# Shaping a minibinder against a PaaI family thioesterase

Target, a PaaI family thioesterase from Bacillota (possibly a single domain): MDKELLLQDLIEDYKSISRQGIAPCMTDMKPVFREYRHKELLTVSYPVLGSYLNPRRTMQGGFITAAFDNTFGALSYYSAGKKFMATIDMHTRYHCPIFEEDELTVTAYMVSLGKTIISMRGEAVNKEGRLIATAGTDVMIMDSDLQQCKPLAE

Starting binder, 75 residues: DRVRVRVRSTVTRFRDPRTGRLRRRIRYTIILRREGRDGRTSERRYRFTAVIDDDDDDDDDVLDLILMAFALQVL

The site combined two target strand edges, Met1 to Leu6 and Val32 to Arg37, with a largely hydrophobic surface including Leu7, Leu10, Tyr14, Phe33 and Tyr78. The binder's first and third strands paired with those edges through backbone hydrogen bonds, and its helix lay on the hydrophobic surface.

All structures and binding effects described here came from computational prediction, with no laboratory measurement. Each candidate added mutations to the incumbent, the best design up to that point, and was compared with it.

## 1. Arg4 to Met, Ile52 to Tyr

Arg4, in the binder's first strand, rested on target Leu6; Ile52, in the third, grazed target His38. Were the binder to take on both mutations, the predicted result would be a large loss of binding. No reliable pose emerged. Removing an exposed charge or adding a bulky ring may have disturbed strand pairing.

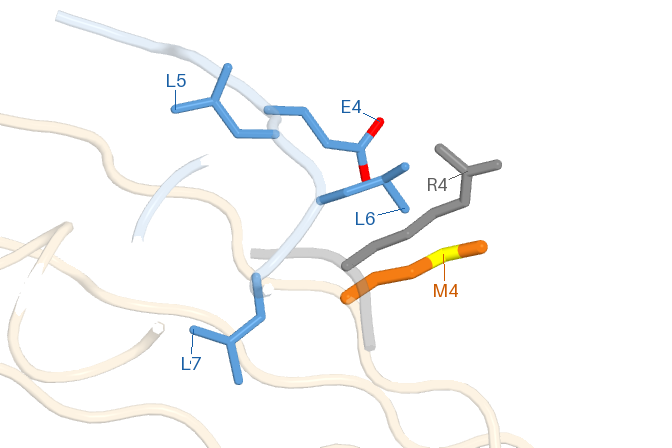
Arg4 to Met, overlaid on the incumbent's pose near target Leu5, Leu6 and Leu7, with the old side chain gray, the new one orange and target residues blue. The close-ups each come from a single predicted structure, whose polar contacts are dashed; the discussion ignores those that don't recur across predictions.

## 2. Arg47 to Tyr, Met68 to Ile

Third-strand Arg47 brushed target Phe33 and Arg34, while helical Met68 packed against target Tyr14 and Phe33. For this pair, the computed binding verdict was about neutral, and the incumbent stayed.

Tyr47 remained peripheral, and Ile68 kept target Tyr14 but exchanged Phe33 for Leu10. Binder Asp59 gained a hydrogen bond to target His38, while binder Asp61 lost its salt bridge to target Lys82. These and other shifts probably offset one another.

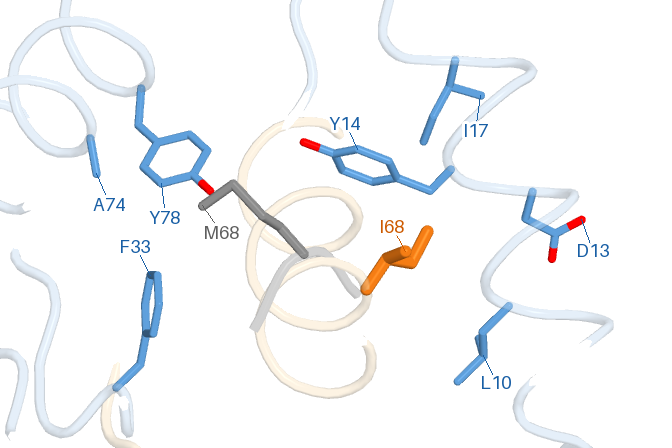
Met68 to Ile, with target Leu10, Tyr14 and Phe33.

## 3. Leu65 to Tyr, Met68 to Glu

Both positions lay in the helix, Leu65 against target Phe33 and Tyr78, and Met68 against target Tyr14 and Phe33. Carrying these mutations, the modelled complex appeared far less stable than the incumbent's. Its arrangement was uncertain. Burying a carboxylate among aromatic rings is costly, and tyrosine may also have crowded the site.

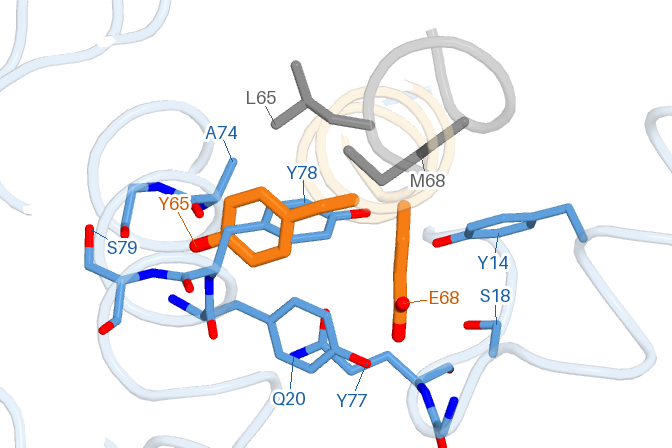
Leu65 to Tyr and Met68 to Glu, overlaid on the incumbent's pose near target Tyr14 and Tyr78.

## 4. Arg8 to Asn, Leu65 to Ile

First-strand Arg8 formed a salt bridge with target Asp2, and Leu65 touched target Phe33 and Tyr78. With both replaced, the predicted result was a clear loss of binding. Neutral Asn8 only skimmed target Met1 and Asp2, Ile65 kept target Tyr78 without Phe33, and binder Val7 left target Met1. Both the missing charge pair and the thinner packing plausibly contributed.

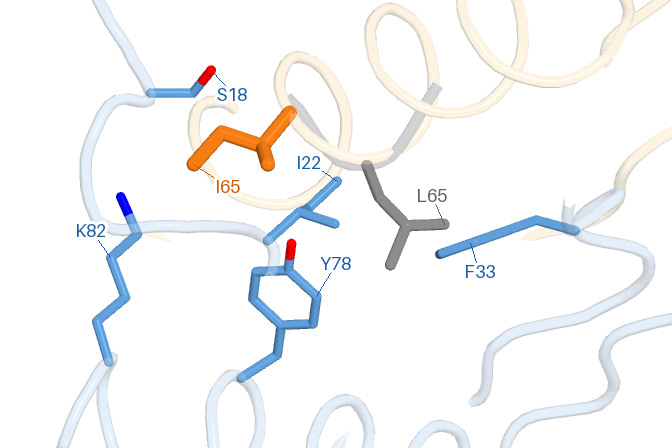
Leu65 to Ile, with target Phe33 and Tyr78.

## 5. Leu65 to Phe, Ala71 to Ser

Leu65 sat against target Phe33 and Tyr78; Ala71, further along the helix, had no consistent partner. The computed verdict on this candidate was strongly unfavorable, and no dependable pose was found. A rigid ring might fit poorly in leucine's space, while serine favors a helix less than alanine does.

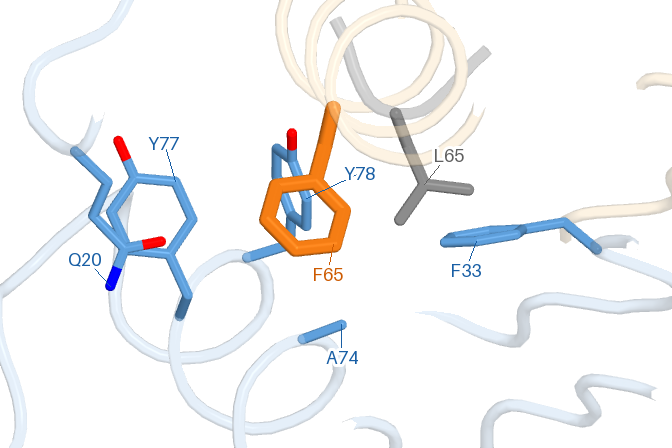
Leu65 to Phe, overlaid on the incumbent's pose near target Phe33 and Tyr78.

## 6. Phe48 to Asp, Met68 to Val

Third-strand Phe48 lay along target Phe33 through Tyr36, and Met68 met target Tyr14 and Phe33. With these mutations, the modelled complex looked much less stable than the incumbent's and had no convincing arrangement. Both side chains became shorter and one became charged, probably stripping hydrophobic cover from target Phe33.

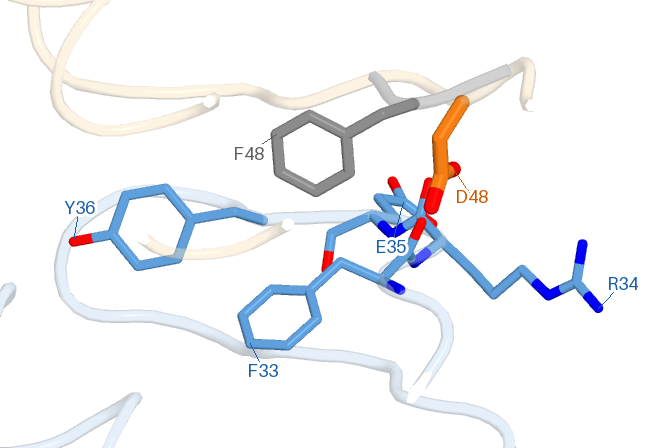
Phe48 to Asp, overlaid on the incumbent's pose beside target Phe33 through Tyr36.

## 7. Phe48 to Met, Ala50 to Gly

Phe48 covered target Phe33 through Tyr36, and nearby Ala50 lightly touched target Tyr36. Adopting both mutations was predicted to weaken binding greatly. The binder could not be placed with confidence. Methionine is hydrophobic but lacks a flat ring, and flexible glycine may have loosened the strand.

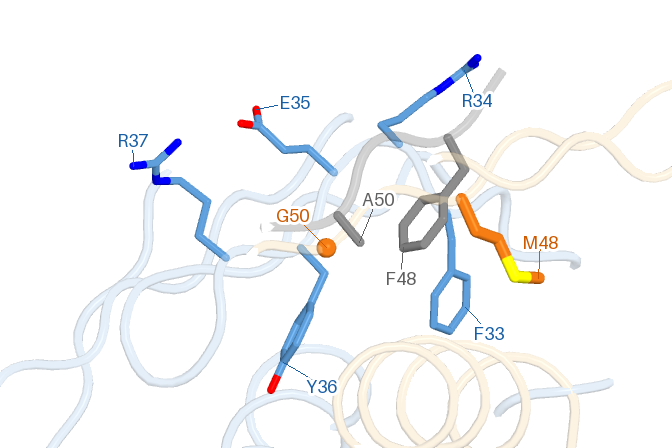
Phe48 to Met and Ala50 to Gly, overlaid on the incumbent's pose beside target Phe33 through Arg37.

## 8. Val5 to Ile, Ser9 to Met

In the first strand, Val5 and Ser9 made backbone hydrogen bonds to target Leu5 and Met1, respectively. Val5 also packed against target Leu7 and Leu10. Here the computed binding verdict was heavily unfavorable.

The backbone bonds survived, and Met9 added packing on target Met1. However, Ile5 lost both leucine contacts, and binder Arg6 lost its salt bridge to target Asp2. Backbone pairing apparently could not compensate for a poorer side-chain fit.

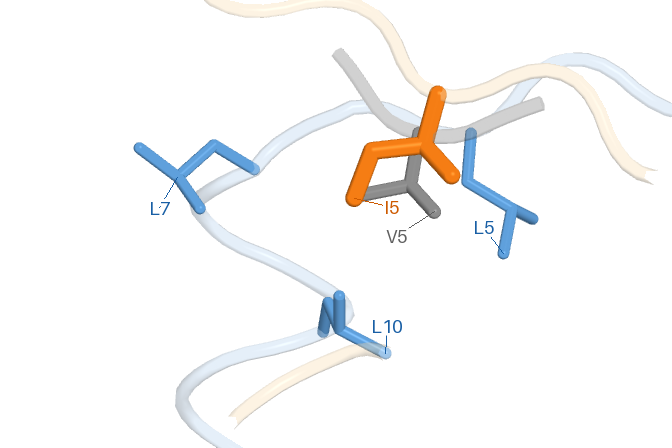
Val5 to Ile, with target Leu5, Leu7 and Leu10.

## 9. Asp61 to Asn, Leu67 to His

In the helix, Asp61 touched target Tyr78 and formed a salt bridge with target Lys82, while Leu67 packed on target Leu10 and Tyr14. So mutated, the complex appeared far less stable than the incumbent's in the prediction. No trustworthy pose resulted. Neutralizing the salt bridge or placing a polar ring on a hydrophobic patch could each explain this.

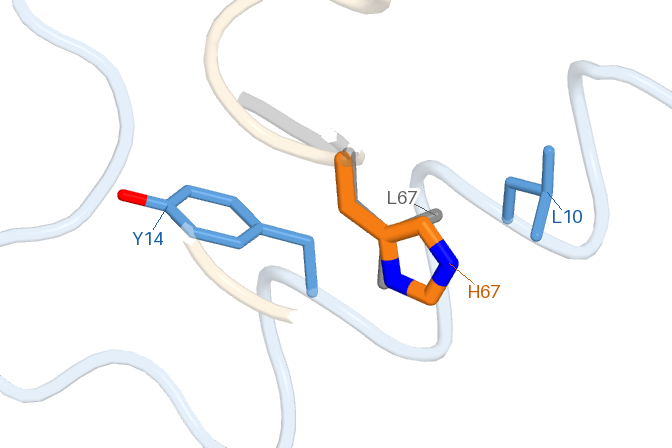
Leu67 to His, overlaid on the incumbent's pose near target Leu10 and Tyr14.

## 10. Val11 to Glu, Val51 to Arg

First-strand Val11 had no regular target contact. Third-strand Val51 hydrogen-bonded through its backbone to target Tyr36 and His38 and leaned on target Arg37. Were both changed, a large loss of binding would be expected. The pose was unresolved. Arg51 might repel target Arg37, and both mutations removed a strand-favoring valine.

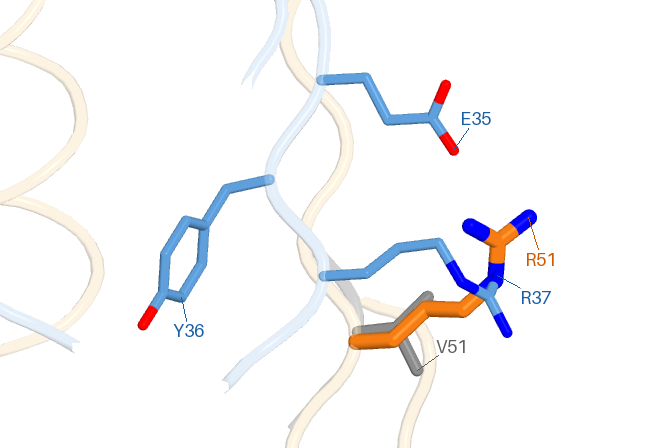
Val51 to Arg, overlaid on the incumbent's pose near target Tyr36 and Arg37.

## 11. Phe48 to Tyr, Gln73 to Tyr

Phe48 ran along target Phe33 through Tyr36, and helical Gln73 hydrogen-bonded to the backbone of target Pro31. The computed verdict on the two tyrosines was sharply unfavorable, with no credible pose. Position 48 may have lacked room for a hydroxyl, or Tyr73 may have been unable to replace glutamine's bond.

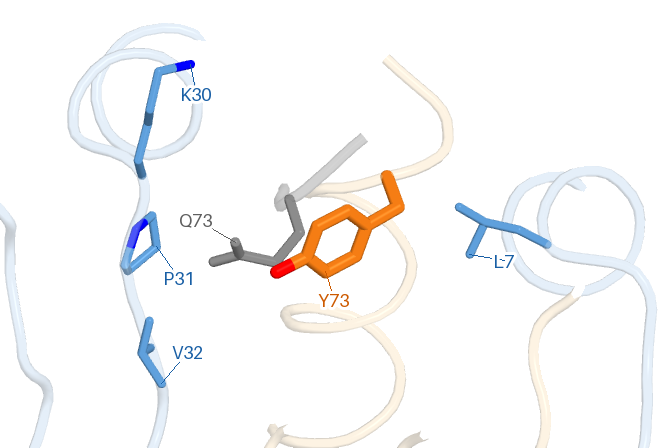
Gln73 to Tyr, overlaid on the incumbent's pose near target Pro31 and Val32.

## 12. Arg45 to Val, Ala71 to Leu

Neither third-strand Arg45 nor helical Ala71 made lasting contact with the target. Carrying both mutations, the modelled complex appeared more stable than the incumbent's, and this candidate became the incumbent.

Leu71 reached target Leu10, Ile11 and Tyr14, probably filling hydrophobic space that alanine had left empty. That seemed to outweigh a few contacts lost elsewhere. Val45 stayed off the target, though it may have helped by steadying its strand.

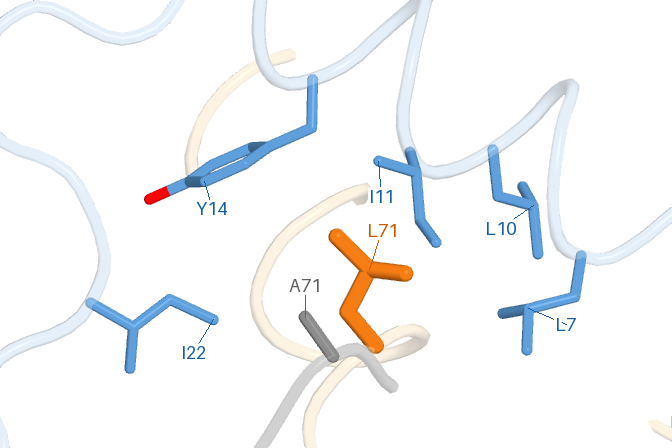
Ala71 to Leu, with target Leu10, Ile11 and Tyr14.

## 13. Ser9 to Trp, Phe48 to Glu

Ser9 paired with the backbone of target Met1, and Phe48 covered target Phe33 through Tyr36. Together, the mutations were predicted to cause a severe loss of binding. No clear placement emerged. Phe48 had again been replaced in a failing candidate, suggesting that its nonpolar ring mattered, although bulky Trp9 could share the blame.

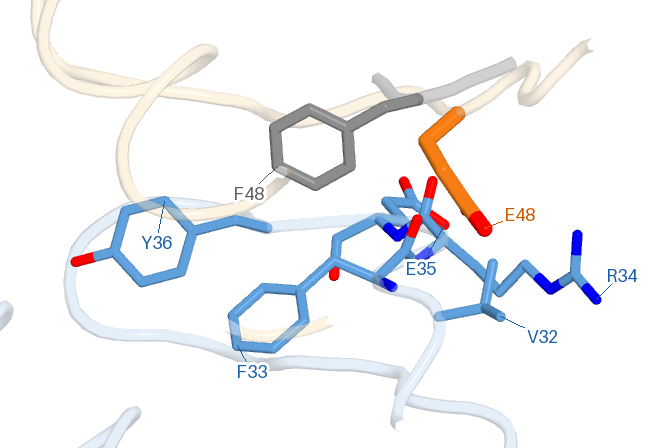
Phe48 to Glu, overlaid on the incumbent's pose beside target Val32 through Tyr36.

## 14. Phe14 to Ile, Leu72 to Tyr

First-strand Phe14 had no stable target partner, while helical Leu72 now nestled against target Ile22, Pro31 and Phe33. For this combination, the computed verdict was very unfavorable, and the pose was uncertain. Tyrosine may have been too long for that recess, or losing Phe14 may have affected the binder's own fold.

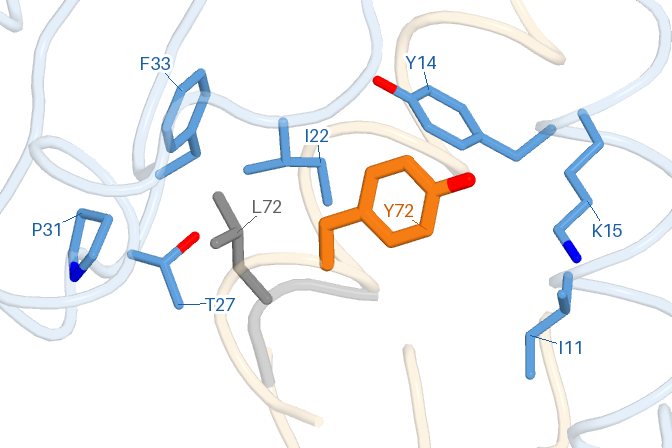
Leu72 to Tyr, overlaid on the incumbent's pose near target Ile22, Pro31 and Phe33.

## 15. Arg4 to Lys, Leu67 to Trp

Arg4 rested on target Leu6, and Leu67 now lay against target Asp13, Tyr14 and Ile17. With these mutations, the modelled complex seemed much less stable than the incumbent's and lacked a reliable pose. Tryptophan may have crowded the target helix. Lysine kept the charge at position 4, but arginine's particular shape could also have mattered.

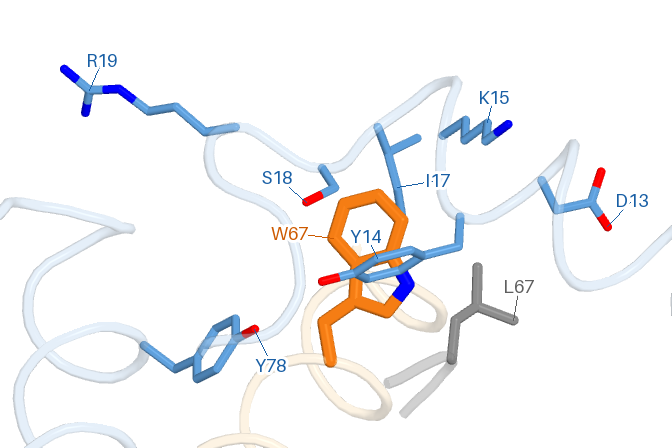
Leu67 to Trp, overlaid on the incumbent's pose near target Asp13, Tyr14 and Ile17.

## 16. Ser9 to Ile, Phe70 to Met

Ser9 bonded to the backbone of target Met1, and helical Phe70 just reached target Leu10. Taking on both mutations was predicted to reduce binding drastically. No firm pose was obtained. The earlier contacts offered little explanation, although each candidate that enlarged Ser9 had fared badly.

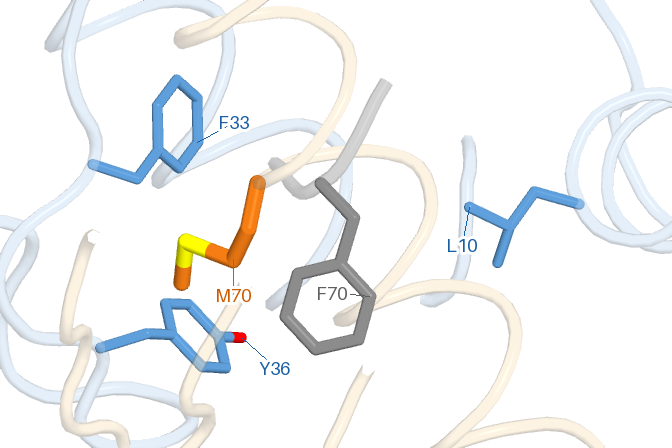
Phe70 to Met, overlaid on the incumbent's pose near target Leu10, Phe33 and Tyr36.

## 17. Val3 to Thr, Leu72 to His

Val3, in the loop before the first strand, touched target Leu7; Leu72 packed against target Ile22, Pro31 and Phe33. The computed binding verdict was favorable, and this candidate became the incumbent.

Thr3 kept the packing on target Leu7 and restored a backbone hydrogen bond to it. His72 settled against target Ile22, Ala23, Met26 and Thr27 and hydrogen-bonded to the Ala23 backbone. Shorter than tyrosine, histidine probably fitted the recess while satisfying a polar group there. Binder Val5 and Phe70 also gained packing on target Leu7, so neither mutation could take sole credit.

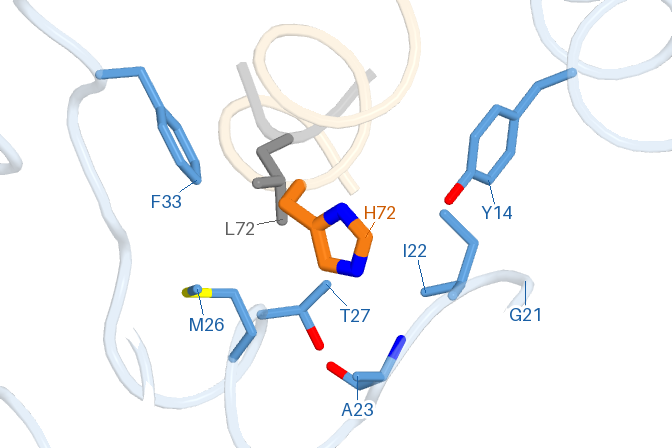
Leu72 to His, with target Ile22, Ala23, Met26 and Thr27.

## The resulting design

The best design overall was candidate 17: DRTRVRVRSTVTRFRDPRTGRLRRRIRYTIILRREGRDGRTSERVYRFTAVIDDDDDDDDDVLDLILMAFLHQVL

It carried Val3 to Thr, Arg45 to Val, Ala71 to Leu and Leu72 to His. Its interface was modelled with confidence, and its predicted binding was far better than the starting binder's.

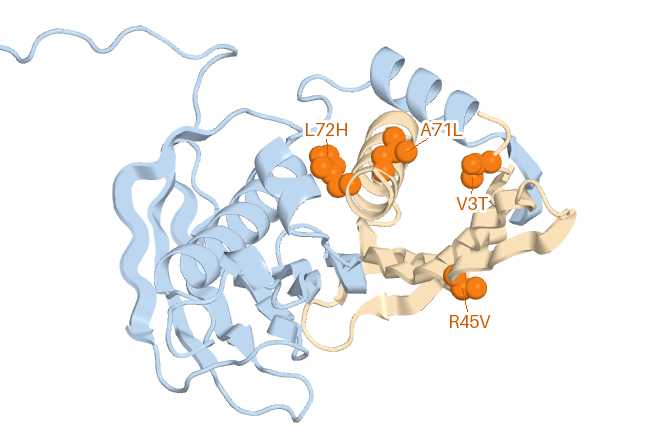
The final complex, with the target pale blue, the binder pale orange and the side chains that differ from the start as orange spheres.

## What the target wants from a binder

Mutations came in pairs, so preferences at single positions remained inferences. The predictions favored pairing with both target strand edges, through binder Thr3, Val5, Val7 and Ser9 on one side and Thr49 and Val51 on the other. They favored keeping binder Phe48 along target Phe33 through Tyr36, and the salt bridges from binder Arg6 and Arg8 to target Asp2 and from binder Asp61 and Asp64 to target Lys82.

On the binder's helix, they favored leucine at 65, 67 and 71 and methionine or isoleucine at 68, covering the target surface around Leu10, Ile11, Tyr14, Phe33 and Tyr78. Binder position 72 suited a compact ring able to hydrogen-bond to the backbone of target Ala23.

The changes to avoid, by these predictions, were replacing binder Phe48, enlarging binder Val5 or Ser9, putting rings at 65 or 67 or tyrosine at 72, burying an acid at 68, and setting a positive charge at 51 beside target Arg37.